Engineer: The target is a DUF1659 domain-containing protein from Eubacteriales.

Target sequence: MTVAVAPLNSVLVVVYQAGLTALGAPIKRQKSLNYLRFDAAEQAVFDAAHALFNLSQSPVLDVLYRKTFELAEE

Starting minibinder: GKKESSKLLKELSKQLEKLMQAIDAGDDKAEKKFAKAFAKLAPALILELIKEGDEDSFFSFAEEILSGSSSSSKIVKQAANAIKKLFKVIKVKQ

Computed backbone of the complex, before any changes:
Amino acid sequence: MTVAVAPLNSVLVVVYQAGLTALGAPIKRQKSLNYLRFDAAEQAVFDAAHALFNLSQSPVLDVLYRKTFELAEE
Amino acid sequence: GKKESSKLLKELSKQLEKLMQAIDAGDDKAEKKFAKAFAKLAPALILELIKEGDEDSFFSFAEEILSGSSSSSKIVKQAANAIKKLFKVIKVKQ
């Protein structure tokens, strides 16, 4: 009995500041990119997120690199 | 899906074309206008093109940006840099 581990997907989630509330607190929003290579280097993912959002001058608040694995009995 | 991605691509390519025409004409006022519009639209639309899975449309747009990156426009160079970094992390064609 063994467990097989299969990569399922990788997601880049960028949390950015979309504006301020009337009280001056940051308004946070997210954008997700589901078409990542599962083995993309963490540094490359971080750099891509920042380069992309620098175009719109939206401050990046957080970069999440989420990996999902399927575990199955073989 | 693909038809919506093509409309988004056409809109983004149209803004890029207007920006490049303004640069070539030396029209500083038009350049600032179209650079600002392009910068606001590009991140969300590029992510939507990739999310839609329309690789051919994304690659065509990427080639247009990369061919324009030899221009002196800062925003075109920044877009080209972002696209190059995206290519390092997105899925290759199956």

All structures here are computed models, so every effect on binding is a prediction, not a measurement.

In the first step, is predicted binding lower or higher after P43Q+K51D in the binder?

Analyst: Higher. Both positions lie in the binder's second helix. P43 rests against target L52, L55 and S56; glutamine stays against the leucines and hydrogen-bonds to S56. K51 only grazes target Y35, whereas aspartate forms a salt bridge with target K31. Removing a helical proline and offering an opposite charge could each help, but their shares can't be separated. Both carry forward.

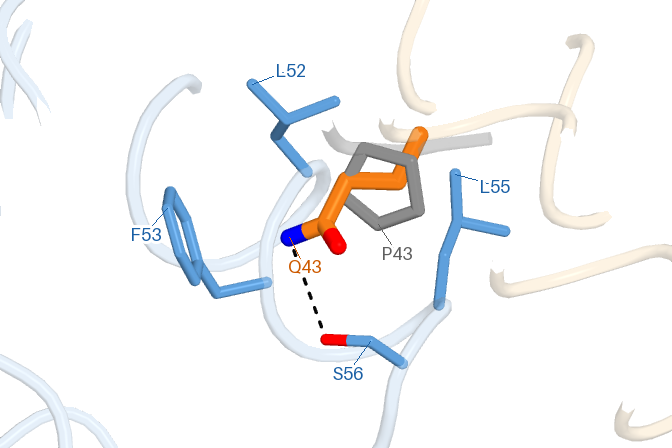
P43Q beside target L52, F53, L55 and S56, with the old side chain gray, the new one orange and target residues blue. Throughout, dashed lines are the polar contacts of just the one model drawn; the text counts only contacts that most of the models share.

Engineer: Suppose I say that adding A82F would impair predicted recognition of the target. True?

Analyst: True, and severely. A82, in the binder's fourth helix, sits against target A51. Phenylalanine also reaches target L52 and L55, but binder I46 loses L52 and binder K85 loses A51. The ring probably crowds a snug site and displaces its neighbors. Alanine stays.

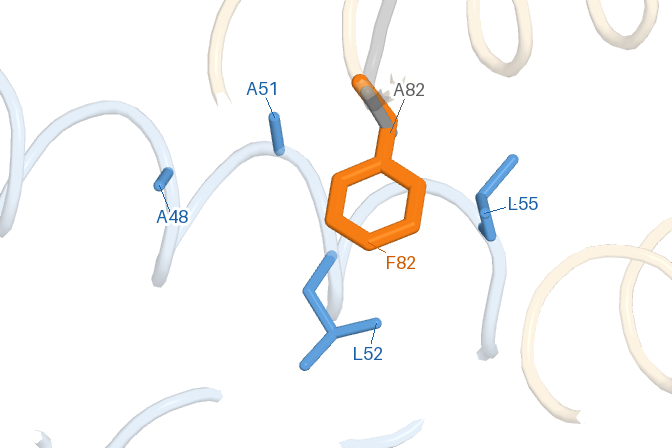
A82F with target A48, A51, L52 and L55.

Engineer: Any predicted binding penalty from K91E?

Analyst: None, and no bonus either. In the binder's tail, K91 lies against target Y35 and L36 and makes a backbone-to-backbone hydrogen bond with Y35. Glutamate gives up the packing but keeps the bond, which may explain why reversing the charge matters so little. The mutation isn't kept.

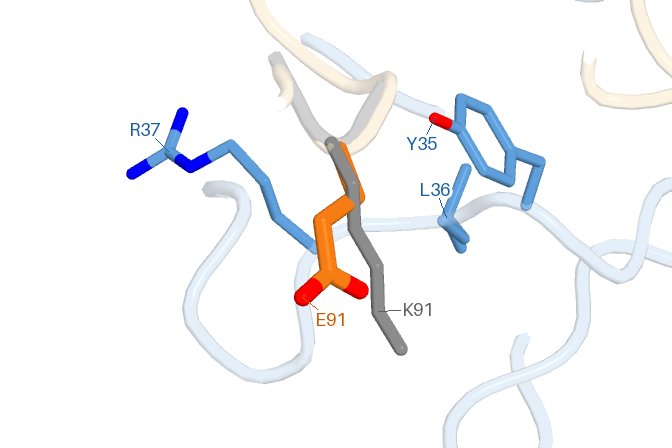
K91E with target Y35, L36 and R37.

Engineer: Does A39G lower or raise predicted binding?

Analyst: It raises it. A39, in the second helix, just brushes target L55, and glycine brushes L55 and S56. Elsewhere, binder A82 gains contact with L55 while binder L47 loses target L33. Glycine usually destabilizes a helix, but here losing the methyl group may let the binder settle closer around L55. The best design so far now carries A39G+P43Q+K51D.

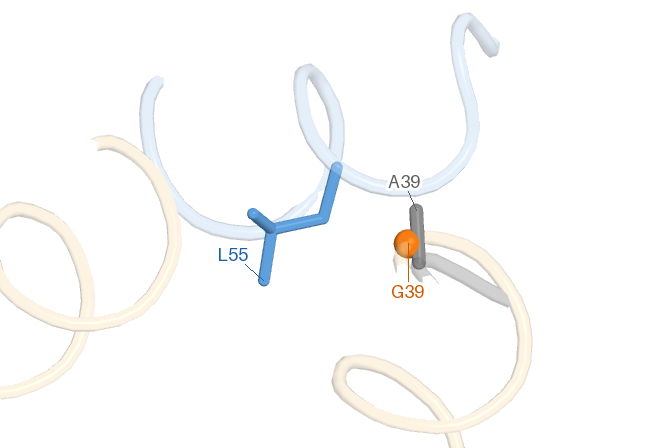
A39G beside target L55.

Engineer: On that design, L86I+V89I would impair recognition. Is that true in the models?

Analyst: No, recognition holds steady. Both are in the fourth helix. Either residue at 86 lightly touches target L33, A48 and L52. I89, like valine, nestles among target L36, A40, A44, V45 and A48 and keeps its backbone hydrogen bond with R37. Binder I50 loses target Y35, but these conservative swaps seem to preserve the hydrophobic fit. Neither is adopted.

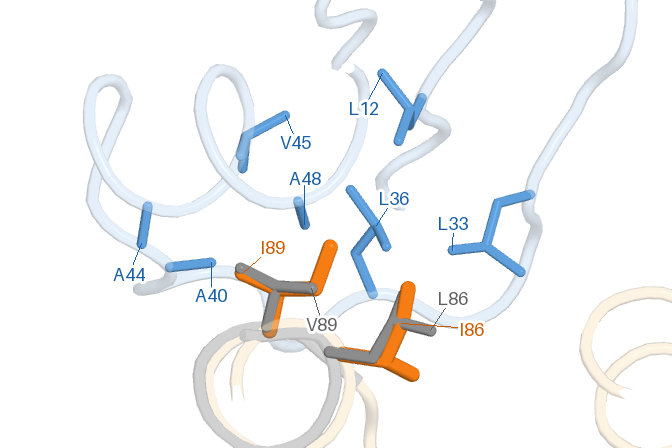
L86I+V89I with target residues including L33, L36, A44, V45 and A48.

Engineer: Is a penalty expected from K2L+I50A?

Analyst: Yes, a large one. Position 2, in the first helix, has no consistent target contact with either residue. I50, in the second helix, covers target L33 and Y35, while alanine scarcely reaches L33. A new hydrogen bond from binder D51 to target N34 doesn't compensate. Lost hydrophobic bulk at 50 is the likelier cause, though this pair doesn't isolate it. Both are dropped.

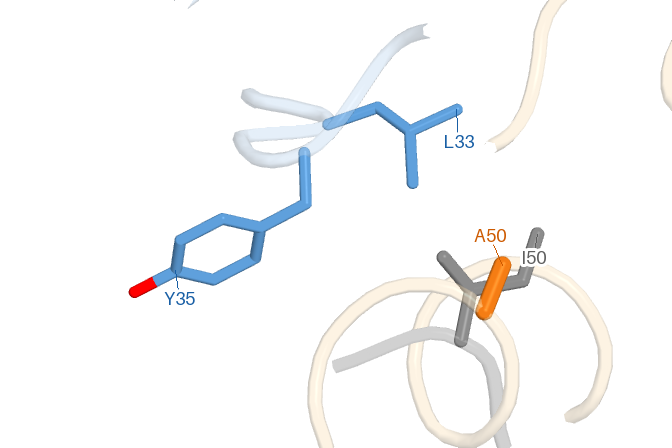
I50A with target L33 and Y35.

Engineer: Is modeled binding lower or higher with G53P+V89I?

Analyst: Lower. Binder position 53, in the loop after the second helix, makes no lasting target contact either way, and I89 keeps valine's partners. However, binder Q43 loses a hydrogen bond to the backbone of target L52, which the best design so far has, and I50 loses target Y35. Proline may distort the loop, but this step alone can't assign the cause. The pair is set aside.

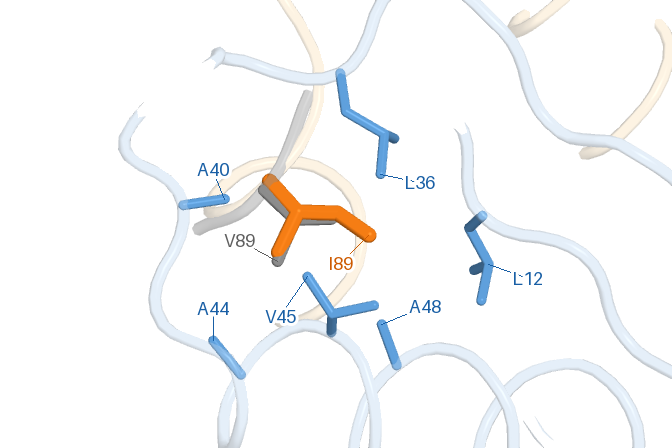
V89I with target L12, L36, A40, A44, V45 and A48.

Engineer: True or false: Q78K+K91E would impair predicted recognition.

Analyst: False; it stays level. Position 78, in the fourth helix, only skims target N54 and L55 as glutamine or lysine, so it probably contributes little. E91 again keeps the backbone bond to target Y35 while shedding lysine's packing. Binder I50 also slips off Y35. Neither mutation carries forward.

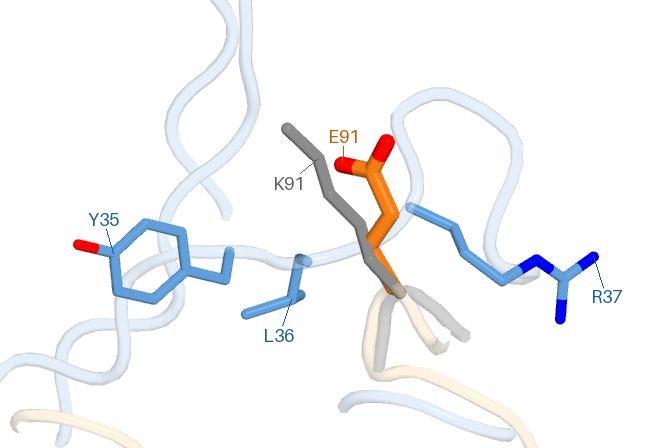
K91E alongside target Y35, L36 and R37.

Engineer: Do the models show any cost for I50T+K91E?

Analyst: A heavy one, and the binder shifts on the target. T50 still contacts target L33 but not Y35; E91 keeps its backbone bond to Y35 and leans on target R37. K91E alone was neutral earlier, which points to I50T. Threonine is branched like isoleucine but smaller and polar, so it probably covers this hydrophobic patch poorly. Both are discarded.

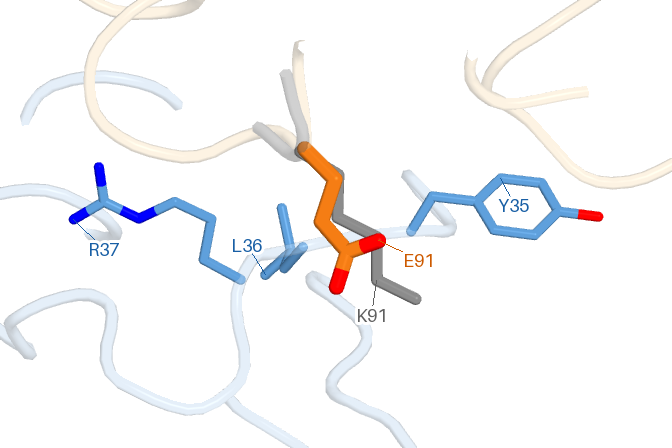
K91E near target Y35, L36 and R37.

Engineer: With K91E alone on the best design so far, is predicted binding lower or higher?

Analyst: Neither; it's essentially the same. Glutamate keeps the backbone bond and lies against target Y35 and R37 instead of Y35 and L36. This strengthens the case against threonine in the previous step. Binder I50 loses Y35 here too, so that loss alone can't explain the drops with alanine and threonine. K91 remains.

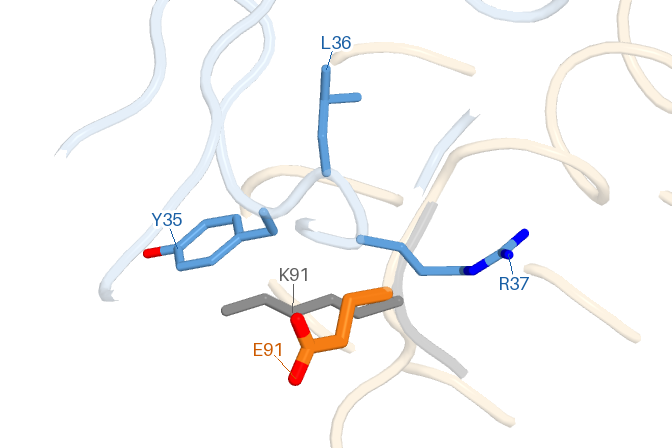
K91E and the target loop residues Y35, L36 and R37.

Engineer: Would it be true to say V89I alone impairs modeled recognition?

Analyst: No, recognition is about unchanged. Isoleucine occupies the same hydrophobic site and keeps the backbone bond with target R37. Binder K91 gains contact with R37, while I50 loses target Y35. The site seems to accommodate an extra carbon without rewarding it, so valine stays.

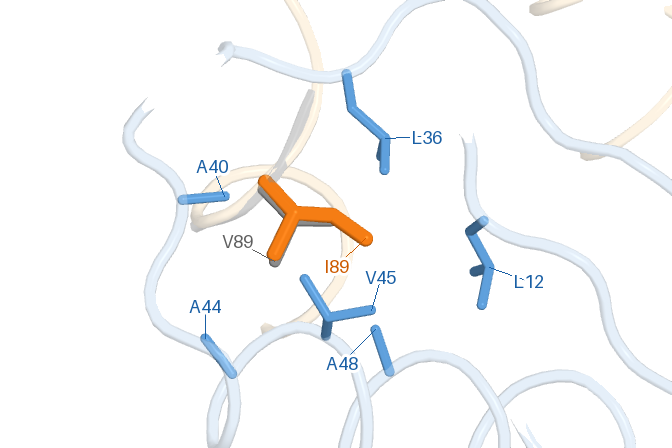
V89I among target L12, L36, A40, A44, V45 and A48.

Engineer: Any predicted penalty for K93P?

Analyst: No penalty, and no gain. Position 93 is near the end of the binder's tail, and neither residue holds a contact with the target. Proline restricts the backbone, but that presumably matters little beyond the segment paired with the target. It isn't retained.

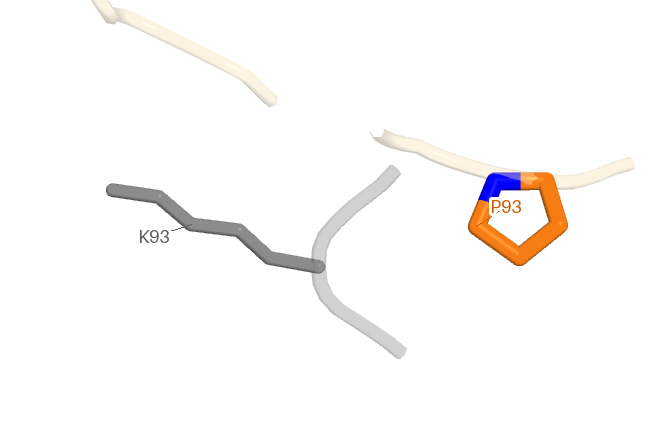
K93P, with the old binder laid onto the new pose and no target residue close enough to draw.

Engineer: Does expected binding fall or rise with G53P alone?

Analyst: It falls sharply, and the variant can't be placed reliably on the target, so there are no new contacts to interpret. Binder G53 has no regular target contact itself. Glycine can adopt backbone angles that proline can't, and the turn after the second helix may need them. This implicates G53P in the earlier decline with V89I, though the contacts don't explain why that pair suffered less. Glycine stays.

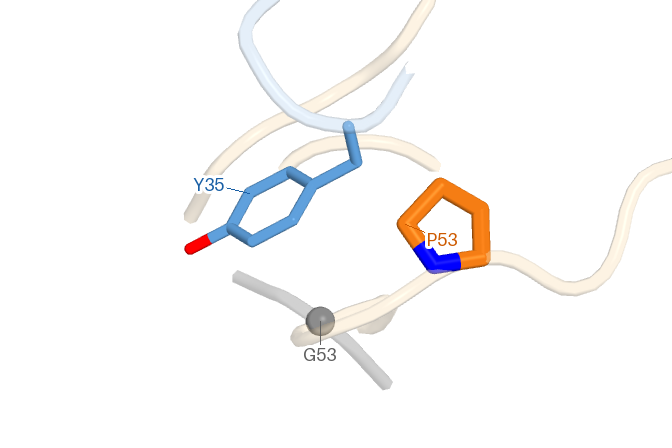
G53P near target Y35, with the variant laid onto the earlier design's pose.

Engineer: Take the claim that S70K would impair recognition. Do the predictions support it?

Analyst: They don't; recognition stays steady. Position 70 lies in a binder loop, and neither serine nor lysine engages the target consistently. The added charge probably just meets solvent. S70 is left in place.

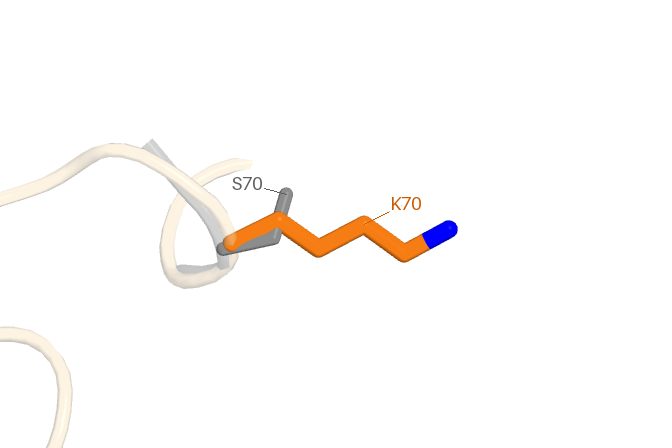
S70K, with no target residue near enough to draw.

Engineer: Does V89I+K93P carry a computed binding penalty?

Analyst: Neither a penalty nor a bonus. I89 preserves valine's hydrophobic contacts and the backbone bond with target R37, while P93 remains free of the target. Each was neutral alone, and combining them reveals no benefit, so neither is taken up.

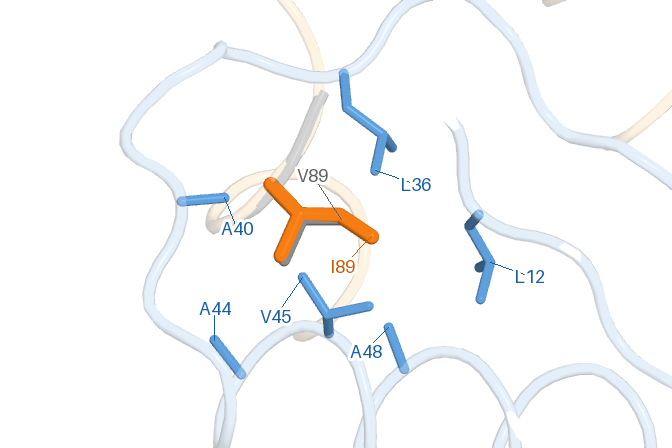
V89I surrounded by target L12, L36, A40, A44, V45 and A48.

Engineer: Is predicted binding weaker or stronger after V89I+K91E?

Analyst: About the same. Position 91 loses its packing against target Y35 and L36, binder I50 loses Y35, and binder A82 loses target L55. Yet the backbone bonds to Y35 and R37 persist, and I89 still fills its site. Those features may be what holds this end in place. The best design so far is unchanged.

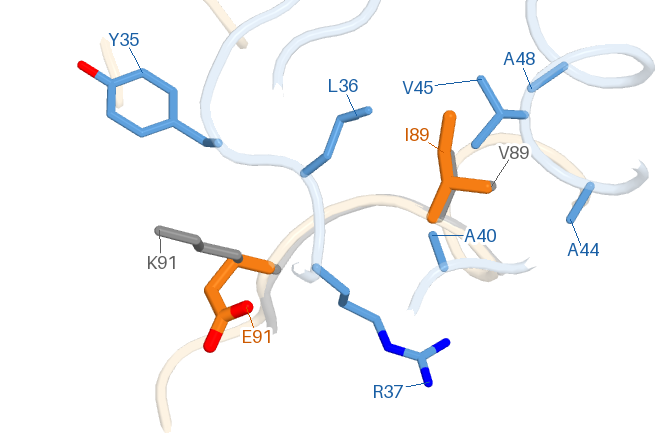
V89I+K91E with target Y35, L36, R37, A40, A44, V45 and A48.

Engineer: G39F would impair predicted recognition. True?

Analyst: True, by a wide margin. Where glycine only brushes target L55 and S56, phenylalanine presses against L55. Binder K40 then loses target S56, and Q43 loses both its contact with target F53 and its hydrogen bond to the L52 backbone. The ring probably props the helix away, consistent with glycine also outperforming alanine. G39 stays.

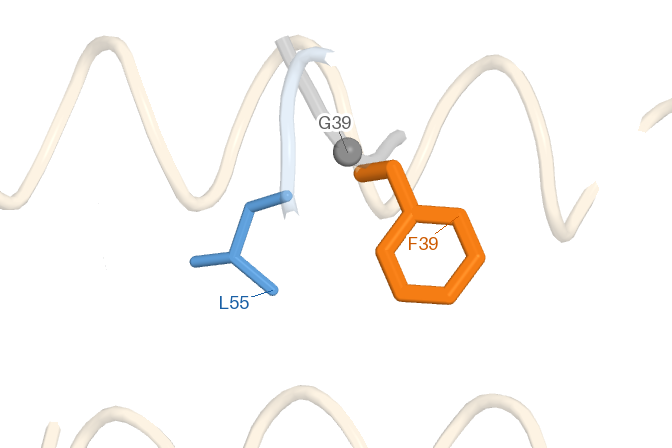
G39F beside target L55.

Engineer: Which design is best overall?

Analyst: The one with A39G+P43Q+K51D. It is predicted to bind far better than the starting design, with a confidently modeled interface.

Its sequence: GKKESSKLLKELSKQLEKLMQAIDAGDDKAEKKFAKAFGKLAQALILELIDEGDEDSFFSFAEEILSGSSSSSKIVKQAANAIKKLFKVIKVKQ

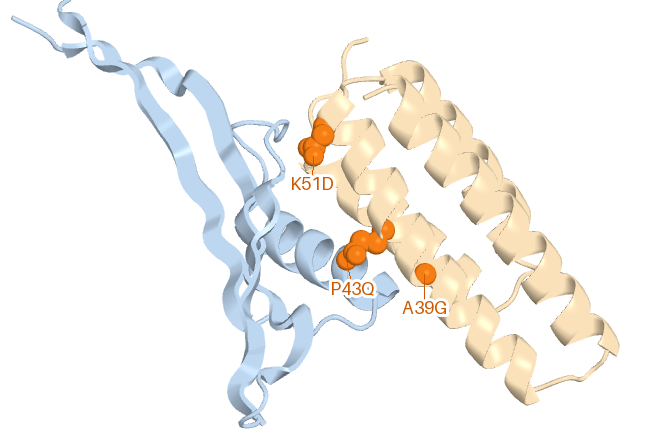
The final complex, with the target pale blue, the binder pale orange and side chains that differ from the start as orange spheres.

Engineer: What does this target want from a binder?

Analyst: The predictions favor a close hydrophobic fit from the binder's second and fourth helices, edged with polar contacts. I46 and L47 meet target L52, and I50 supplies nonpolar bulk against target L33 and Y35. Valine or isoleucine at 89 fills the site around target L36, A44 and V45. Glutamine at 43 hydrogen-bonds to target S56 and the L52 backbone, and aspartate at 51 pairs with target K31, though these were only introduced together.

Binder positions 88, 89 and 91 bond through their backbones to target R37 and Y35, and 91 accepts either charge. Near target A51 and L55, the models prefer small residues: alanine at 82 and glycine at 39. They disfavor aromatic bulk at those positions, a smaller or polar replacement for I50, and proline at binder position 53.